The target was an Arm DNA-binding domain-containing protein from Gammaproteobacteria.

Target sequence: MAITDAWLRATQGKPYKGKPEVTHRDGLGVRVSPKGKITWIYRVIYLSKPIKMKLGEYPAMKMRDALRERDKKAELVMLGVDPRVGVNLS

Starting antibody Fv, with heavy (HC) and light (LC) chains each numbered sequentially: VH: QVQLVQSGAEVKKPGASVKVSCKASGYSSTLPIVNWVRQAPGQGLEWMGNINLNSGNTNYNEKFKNRVTMTRDTSTSTVYMELSSLRSEDTAVYYCAREYRGIFPYWGQGTLVTVSS VL: DIVMTQSPDSLAVSLGERATINCKSSQSLYDSDTGKNDLTWYQQKPGQPPKLLIYWADRRLSGVPDRFSGSGSGTDFTLTISSLQAEDVAVYYCQNSRTLPLTFGGGTKVEIK

Predicted structure:
């Protein structure tokens, strides 16, 4: 399922009863709180283990920005670098 | 920063063997698979095989399977490629490269091996 | 084995003009588990090892100028240099990154006309 700009606008800041995590693609998704707080998340395999990290908050971080941050993290993994360096340590 | 430093150029006669080393200088490895790729003068790139620095497991290109041996020394973070029964067509630059899922983001400087009578 | 076929073998392009390099694989490089095409592009200048440019068909490595772009899927792929610069004179290789044996295209030599 792909996340759209329209869905993000309709969901942000409103009561939310859907799935707490919604997948976009290539490891990018969002976490949505019951009050409609939207957090961009990235899931990736690093050193044979699934890891998850926060990229930022919608609407301050829009879809284009989230995709760019996801791509930066994915490249770190390809280069053998822990993508969580300098942000969230999990 | 990741560096792969290879041993120096070699001149060999047909029928001999060559052993090329590749050391990961200053590297704390999260990319354990090292590949060997050769390039004959004026020609393209040819994959020879790989070795997992941690496990020692190898995969060889069938073309070289009976003549190539790859080994490693975990204490020095060094891998080795030995090619036996050398022929003039084995004259090439031999590269080591670190791998992420078939992608080679890091390459050694290359080692020229010349096989001549 | 997956055979990688590049065309043309050589290409002469005027400074500032577009260079287009084609790469065709004998089998699909699409990985349905990851949703990515396992096609990699390298640049090689004389006396130097190959240098990673593009991975997963269309992802440009950080530090590679944005005039370089990759496209295509399945079996047909393209590397484009939108405005050729003098420092882009090199041989370009595509690579099957999907299955062993890993295989390379024959290379495309790019020169200034």
């Amino acid at each position: 399922m792909a996340i759209t700009d329209a869905w993000l606008r309709a969901t942000q800041g409103k009561p939310y009863k859907g799935k707490p995590e919604v997948t976009h693609r290539d490891g990018l998704g969002v976490r949505v709180s019951p009050k409609g707080k939207i957090t961009w998340i990235y899931r990736v395999i690093y050193l044979s283990k699934p890891i998850k990290m926060k990229l930022g908050e919608y609407p301050a971080m829009k879809m284009r920005d989230a995709l760019r941050e996801r791509d930066k993290k994915a490249e770190l993994v390809m280069l053998g670098v822990d993508p969580r360096v300098g942000v969230n340590l999990s | 920063q990741v560096q792969l430093v290879q041993s120096g150029a070699e001149v060999k006669k047909p029928g001999a063997s060559v052993k090329v080393s590749c050391k990961a200088s200053g590297y704390s490895s999260t990319l354990p698979i090292v590949n060997w790729v050769r390039q004959a003068p004026g020609q393209g790139l040819e994959w020879m095989g790989n070795i997992n620095l941690n496990s020692g497991n190898t995969n060889y290109n069938e073309k070289f399977k009976n003549r190539v041996t790859m080994t490693r020394d975990t204490s020095t973070s060094t891998v080795y490629m030995e090619l036996s029964s050398l022929r003039s067509e084995d004259t090439a630059v031999y590269y080591c490269a670190r791998e992420y899922r078939g992608i080679f983001p890091y390459w050694g400087q290359g080692t020229l091996v010349t096989v001549s009578s | 084995d997956i055979v990688m076929t590049q065309s043309p073998d050589s290409l002469a392009v005027s400074l500032g003009e577009r260079a287009t390099i084609n790469c065709k694989s004998s089998q699909s490089l699409y990985d349905s588990d990851t949703g990515k095409n396992d096609l990699t592009w390298y640049q090689q200048k004389p006396g130097q090892p190959p240098k990673l440019l593009i991975y997963w068909a269309d992802r440009r490595l950080s530090g590679v100028p944005d005039r370089f772009s990759g496209s295509g899927s399945g079996t047909d792929f393209t590397l484009t240099i939108s405005s050729l610069q003098a420092e882009d004179v090199a041989v370009y290789y595509c690579q099957n990154s999907r299955t062993l044996p890993l295989t390379f295209g024959g290379g495309t030599k790019v020169e200034i006309k």

All structures and binding outcomes here were computed rather than measured.

Round 1 tried HC Thr30→Ile + LC Tyr55→Asp. Thr30, in CDR-H1, touched target Leu47 and hydrogen-bonded to the Gly80 backbone; framework Tyr55 hydrogen-bonded to target Glu75 and lay against Met78. The pair ranked far worse than the start, with no reliable pose. Ile lacks a hydroxyl, and Asp might have repelled Glu75.

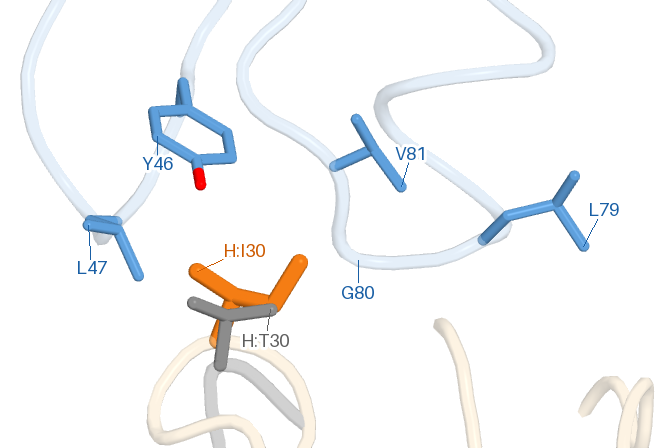
HC Thr30→Ile on the earlier pose near target Leu47 and Gly80, with the old side chain gray, the new one orange and target residues blue. Here and below, any dashes link polar atoms that lie close in one sampled model; the discussion ignores those that don't recur across predictions.

Round 2 combined HC Pro105→Met + LC Arg59→His. Pro105, in CDR-H3, rested on target Met78, while Arg59, in CDR-L2, formed a salt bridge with target Asp71 close to Arg70. The predicted loss was large, and no dependable complex emerged. Removing proline may have loosened the loop.

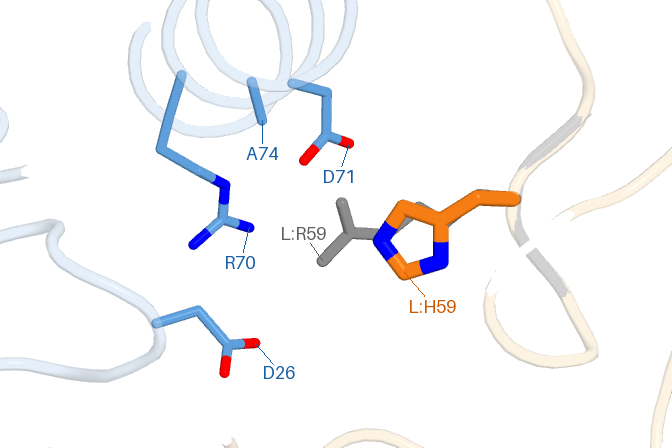
LC Arg59→His on the earlier pose near target Arg70 and Asp71.

In round 3, HC Ile103→Leu + HC Pro105→Val replaced residues that both contacted target Met78. This was predicted to be very harmful and left the placement uncertain. Both replacements were hydrophobic, so shape probably mattered here too.

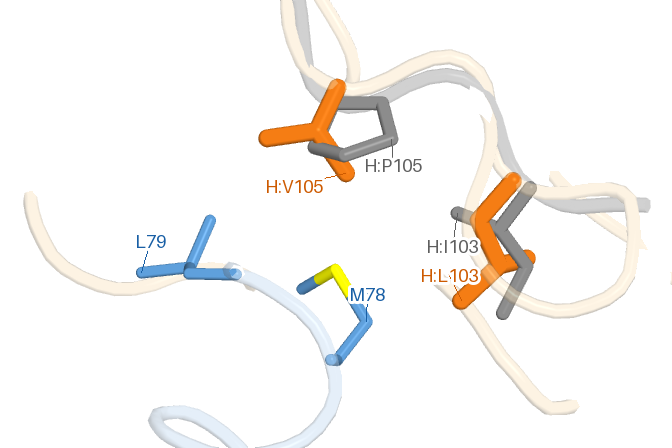
HC Ile103→Leu + HC Pro105→Val on the earlier pose near target Met78 and Leu79.

Round 4 tested HC Thr30→Asn + HC Ile103→Val, altering the contacts with target Leu47 and Gly80 and with Met78, respectively. It ranked better and became the running best. Asn30 met target Tyr46 and hydrogen-bonded to the Leu47 and Val77 backbones, HC Ser28 took over bonding to Gly80, and Val103 stayed on Met78. An amide plausibly suited these exposed backbone groups.

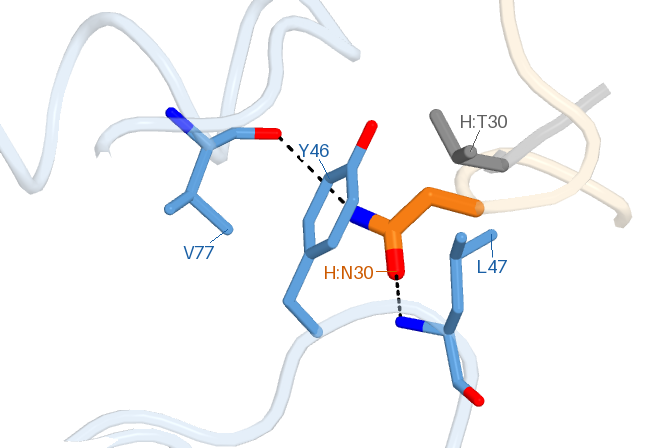
HC Thr30→Asn, with the old binder overlaid on the new pose, near target Tyr46, Leu47 and Val77.

Round 5 introduced HC Tyr106→Trp + LC Arg59→His. Tyr106 lay against target Leu79 and bonded to its backbone; Arg59 paired with Asp71. The mutations were predicted to boost binding and were carried forward. Trp106 preserved the Leu79 contacts, and His59 hydrogen-bonded to Asp71, perhaps benefiting from less positive charge near target Arg70. HC Arg101, HC Pro105 and LC Ser32 picked up target Asp26, Met78 and Arg25, respectively, while the Ser28–Gly80 and Asn30–Leu47 bonds disappeared. In hindsight, Met105 was the likelier problem in round 2.

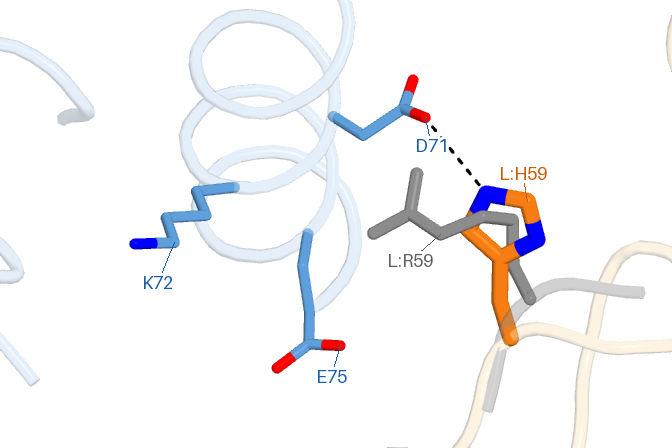
LC Arg59→His near target Asp71, Lys72 and Glu75.

Round 6 made LC Asp33→Gly + LC His59→Met. Asp33, in CDR-L1, only grazed target Arg25 and Asp26, whereas His59 bonded to Asp71. The variant was inferior by the score. Gly33 made no lasting contact, LC Ser32 lost its bond to Arg25, and Met59 touched Asp71 without bonding. Lost polar contacts were a plausible cause.

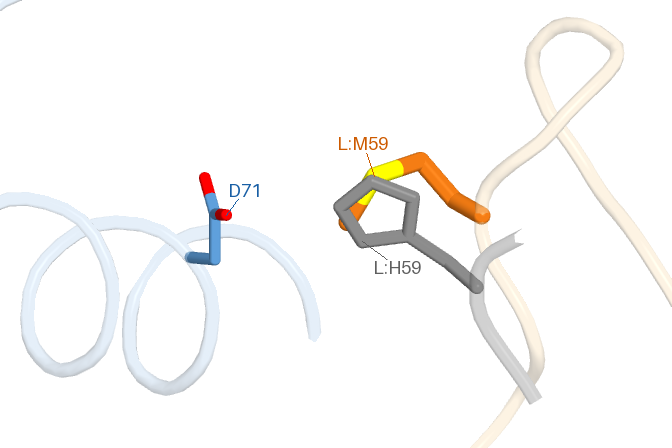
LC His59→Met beside target Asp71.

For round 7, the mutations were LC Trp56→Ser + LC Leu61→His. These CDR-L2 residues covered a target helix, Trp56 at Ala74 and Leu61 at Glu75 and Leu79. Predicted binding diminished sharply, without a credible pose. The smaller or more polar replacements probably covered the helix poorly.

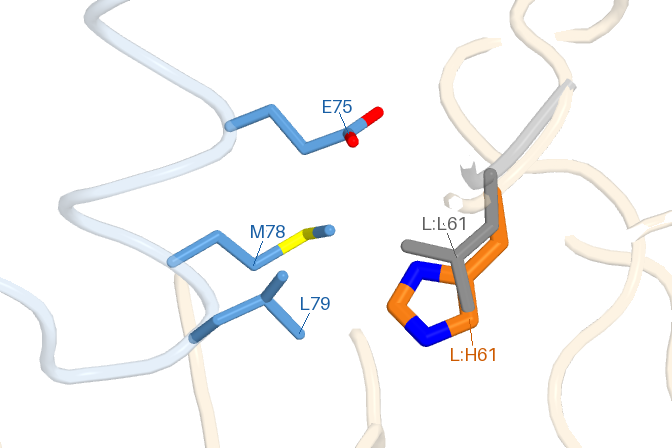
LC Leu61→His on the earlier pose near target Glu75, Met78 and Leu79.

Round 8 paired HC Val103→Tyr + LC Thr34→Tyr, where Val103 had touched target Met78 and Thr34 had touched Asp26. It ranked far below the running best, and no trustworthy arrangement was found. Either ring could have crowded a site that had held a small side chain.

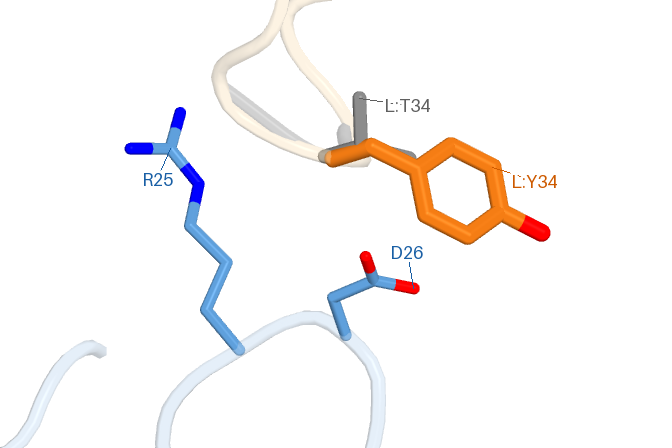
LC Thr34→Tyr on the earlier pose near target Arg25 and Asp26.

Round 9 examined HC Ser29→Asn + HC Arg101→Pro. Ser29 contacted target Leu47 and hydrogen-bonded to Ser48, and Arg101 formed a salt bridge with Asp26. A large predicted loss followed, with the complex unresolved. Proline removed the charge needed for that bridge and may have distorted CDR-H3.

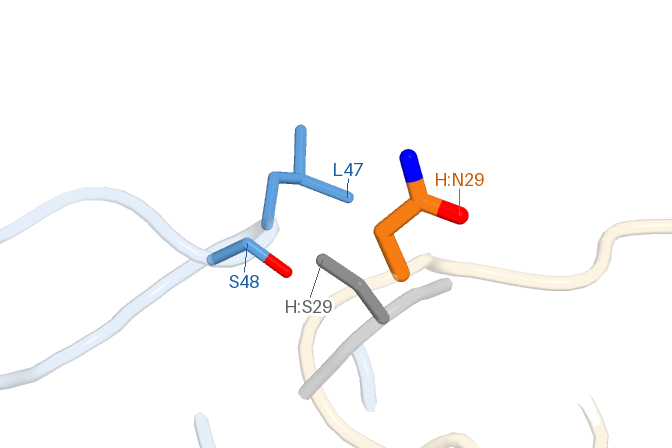
HC Ser29→Asn on the earlier pose near target Leu47 and Ser48.

Round 10 brought HC Ser28→Thr + HC Val103→Ile + HC Trp106→Phe. Ser28 brushed target Leu47, Val103 sat on Met78, and Trp106 touched Leu79 and bonded to its backbone. Superior by the score, this became the running best. Thr28 had no persistent contact, the restored Ile103 stayed on Met78, and Phe106 lay against Leu79 without the hydrogen bond, which therefore seemed dispensable. HC Leu31 and HC Tyr100 also released target Gly80 and Val77, respectively. The contacts did not explain the gain.

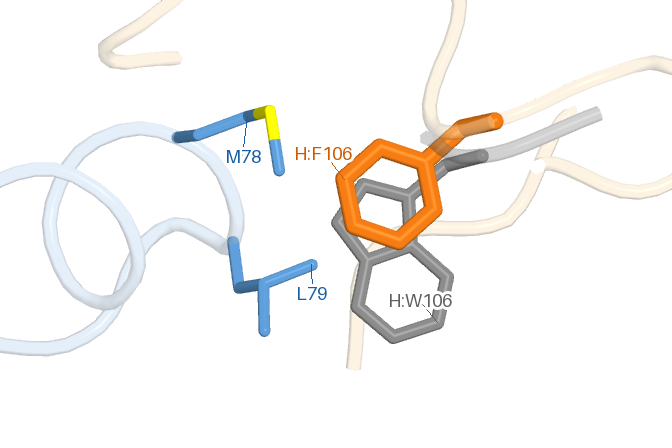
HC Trp106→Phe near target Met78 and Leu79.

Round 11 tried HC Tyr100→Ala + LC Gly35→Glu + LC Tyr55→Thr. Both tyrosines leaned on target Met78, Tyr55 also bonded to Glu75, and Gly35 skimmed Arg25. The set was predicted to be severely harmful and yielded no convincing pose. Removing both rings probably left Met78 poorly enclosed.

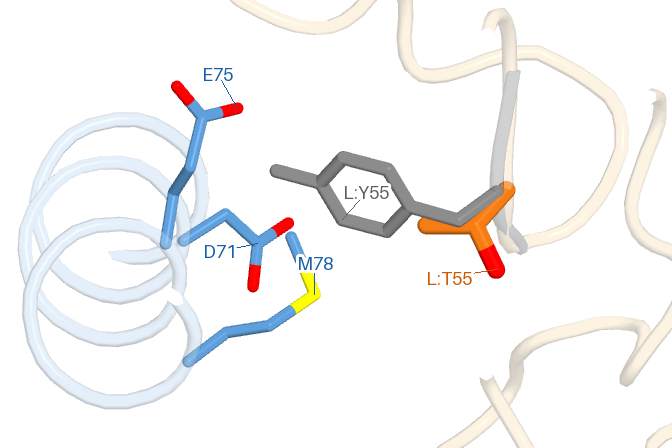
LC Tyr55→Thr on the earlier pose near target Asp71, Glu75 and Met78.

In round 12, LC Thr34→Ser + LC Gly35→Ser changed neighbors that rested on target Asp26 and lightly touched Arg25, respectively. The design ranked worse. Ser35 gained a hydrogen bond to Arg25, but Ser34 scarcely reached Asp26. Losing threonine's methyl group or glycine's backbone freedom may have outweighed the new bond.

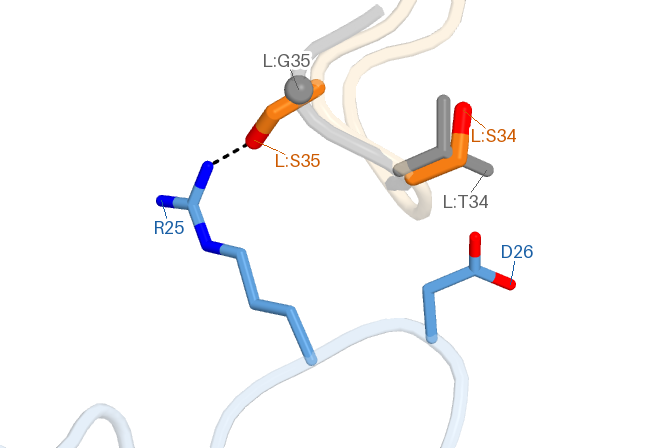
LC Thr34→Ser + LC Gly35→Ser near target Arg25 and Asp26.

Round 13 combined HC Asn30→Gln + HC Tyr100→Met + LC Tyr30→Trp. Asn30 touched target Tyr46 and bonded to the Leu47 and Val77 backbones, Tyr100 contacted Met78, and LC Tyr30 grazed Arg25. The predicted loss was steep, with no reliable placement. The longer amide may have overshot its backbone partners, though either ring replacement could also have contributed.

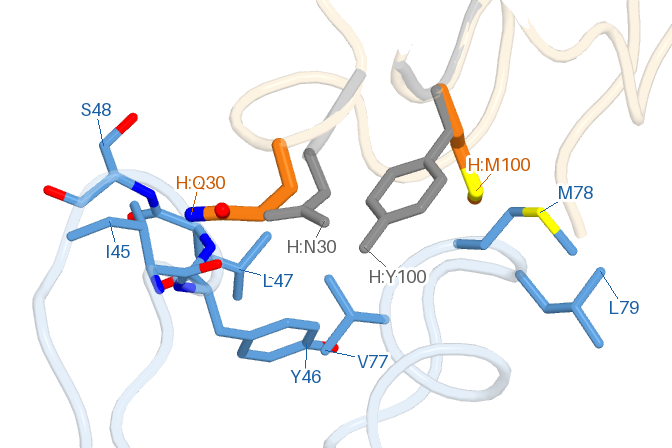
HC Asn30→Gln + HC Tyr100→Met on the earlier pose near target Tyr46, Leu47, Val77 and Met78.

Round 14 tested LC Lys36→Arg + LC Arg98→Leu. Lys36 formed salt bridges with target Asp26 and Asp71 near Arg70, while Arg98, in CDR-L3, had no stable contact. The pair was predicted to be harmless but about level with the running best, which stood. Arg36 kept the bridges and Leu98 remained unengaged, suggesting that either positive side chain served at position 36.

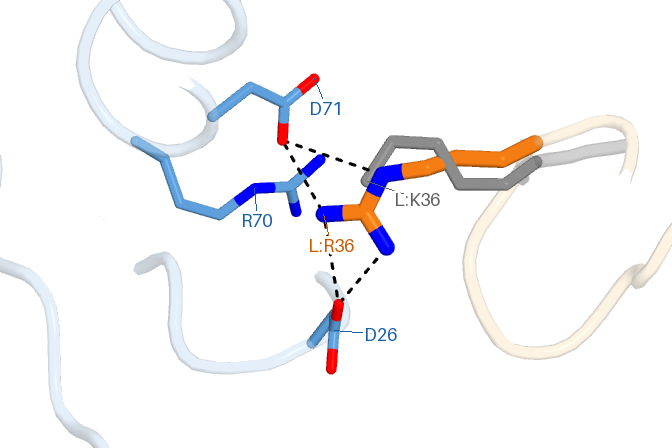
LC Lys36→Arg near target Asp26, Arg70 and Asp71.

Round 15 made HC Ile103→Leu + LC Thr34→Asp, at the contacts with target Met78 and Asp26, respectively. It ranked much worse and gave no dependable pose. Asp34 may have repelled Asp26, and Leu103, as in round 3, lacked the β-branching shared by Ile and Val.

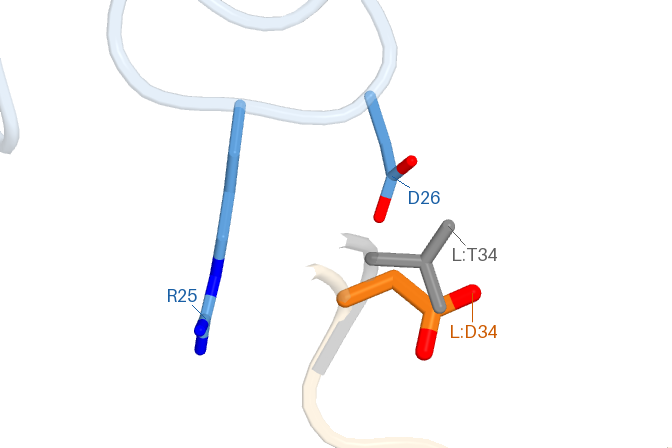
LC Thr34→Asp on the earlier pose near target Arg25 and Asp26.

Round 16 introduced HC Tyr27→Arg + HC Leu31→Ala + LC His59→Trp. Tyr27 had no lasting contact, Leu31 brushed target Met78, and His59 bonded to Asp71. The mutations were predicted to diminish binding. Arg27 reached target Leu47, Ala31 lost contact, and HC Tyr100 regained Val77. Trp59 lay on target Asp71 and Lys72 but bonded to Glu75 instead. The bulkier ring may have shifted the light chain, since LC Lys36 lost its bridge to Asp26 and LC Leu52 left Met78.

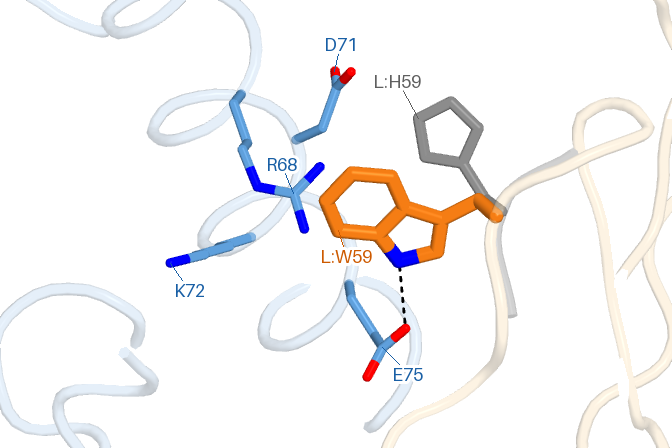
LC His59→Trp near target Asp71, Lys72 and Glu75.

The best design overall came from round 10. It ranked far better than the start, had a confidently predicted interface, and carried HC Ser28→Thr + HC Thr30→Asn + HC Tyr106→Phe + LC Arg59→His.

Final sequence: VH: QVQLVQSGAEVKKPGASVKVSCKASGYTSNLPIVNWVRQAPGQGLEWMGNINLNSGNTNYNEKFKNRVTMTRDTSTSTVYMELSSLRSEDTAVYYCAREYRGIFPFWGQGTLVTVSS VL: DIVMTQSPDSLAVSLGERATINCKSSQSLYDSDTGKNDLTWYQQKPGQPPKLLIYWADHRLSGVPDRFSGSGSGTDFTLTISSLQAEDVAVYYCQNSRTLPLTFGGGTKVEIK

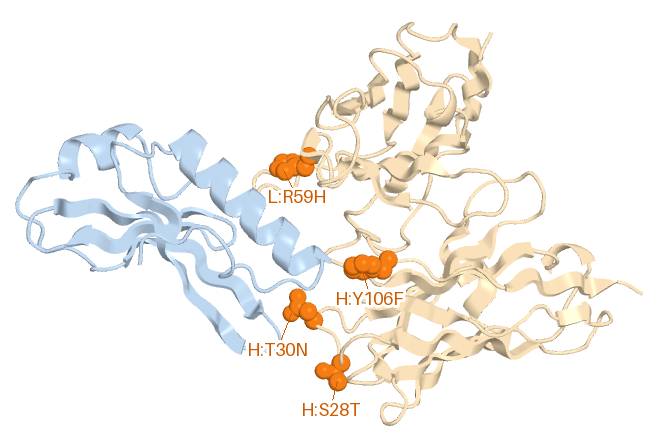
The whole final complex, with the target pale blue, the binder pale orange and side chains differing from the start as orange spheres.

Although mutations were always tested in groups, the predictions favored a close hydrophobic fit around target Met78 and Leu79. That meant HC Tyr100, β-branched Ile or Val at HC 103, HC Pro105 and an aromatic ring at HC 106, joined by LC Leu52, Tyr55 and Leu61, with LC Trp56 over target Ala74.

Around this core, they favored well-placed polar groups: HC Asn30 for the target Leu47 and Val77 backbones, LC Tyr55 and Ser62 for Glu75, and LC His59 for Asp71. Target Asp26 was matched by HC Arg101, LC Thr34 and a Lys or Arg at LC 36 that also reached Asp71, while the LC Ser32 backbone bonded to target Arg25.

The predictions argued against placing acids beside target Asp26 or Glu75, stripping the rings around Met78, replacing HC Pro105, or adding bulk at HC 103 or LC 34. An extra hydrogen bond was no guarantee of a predicted gain.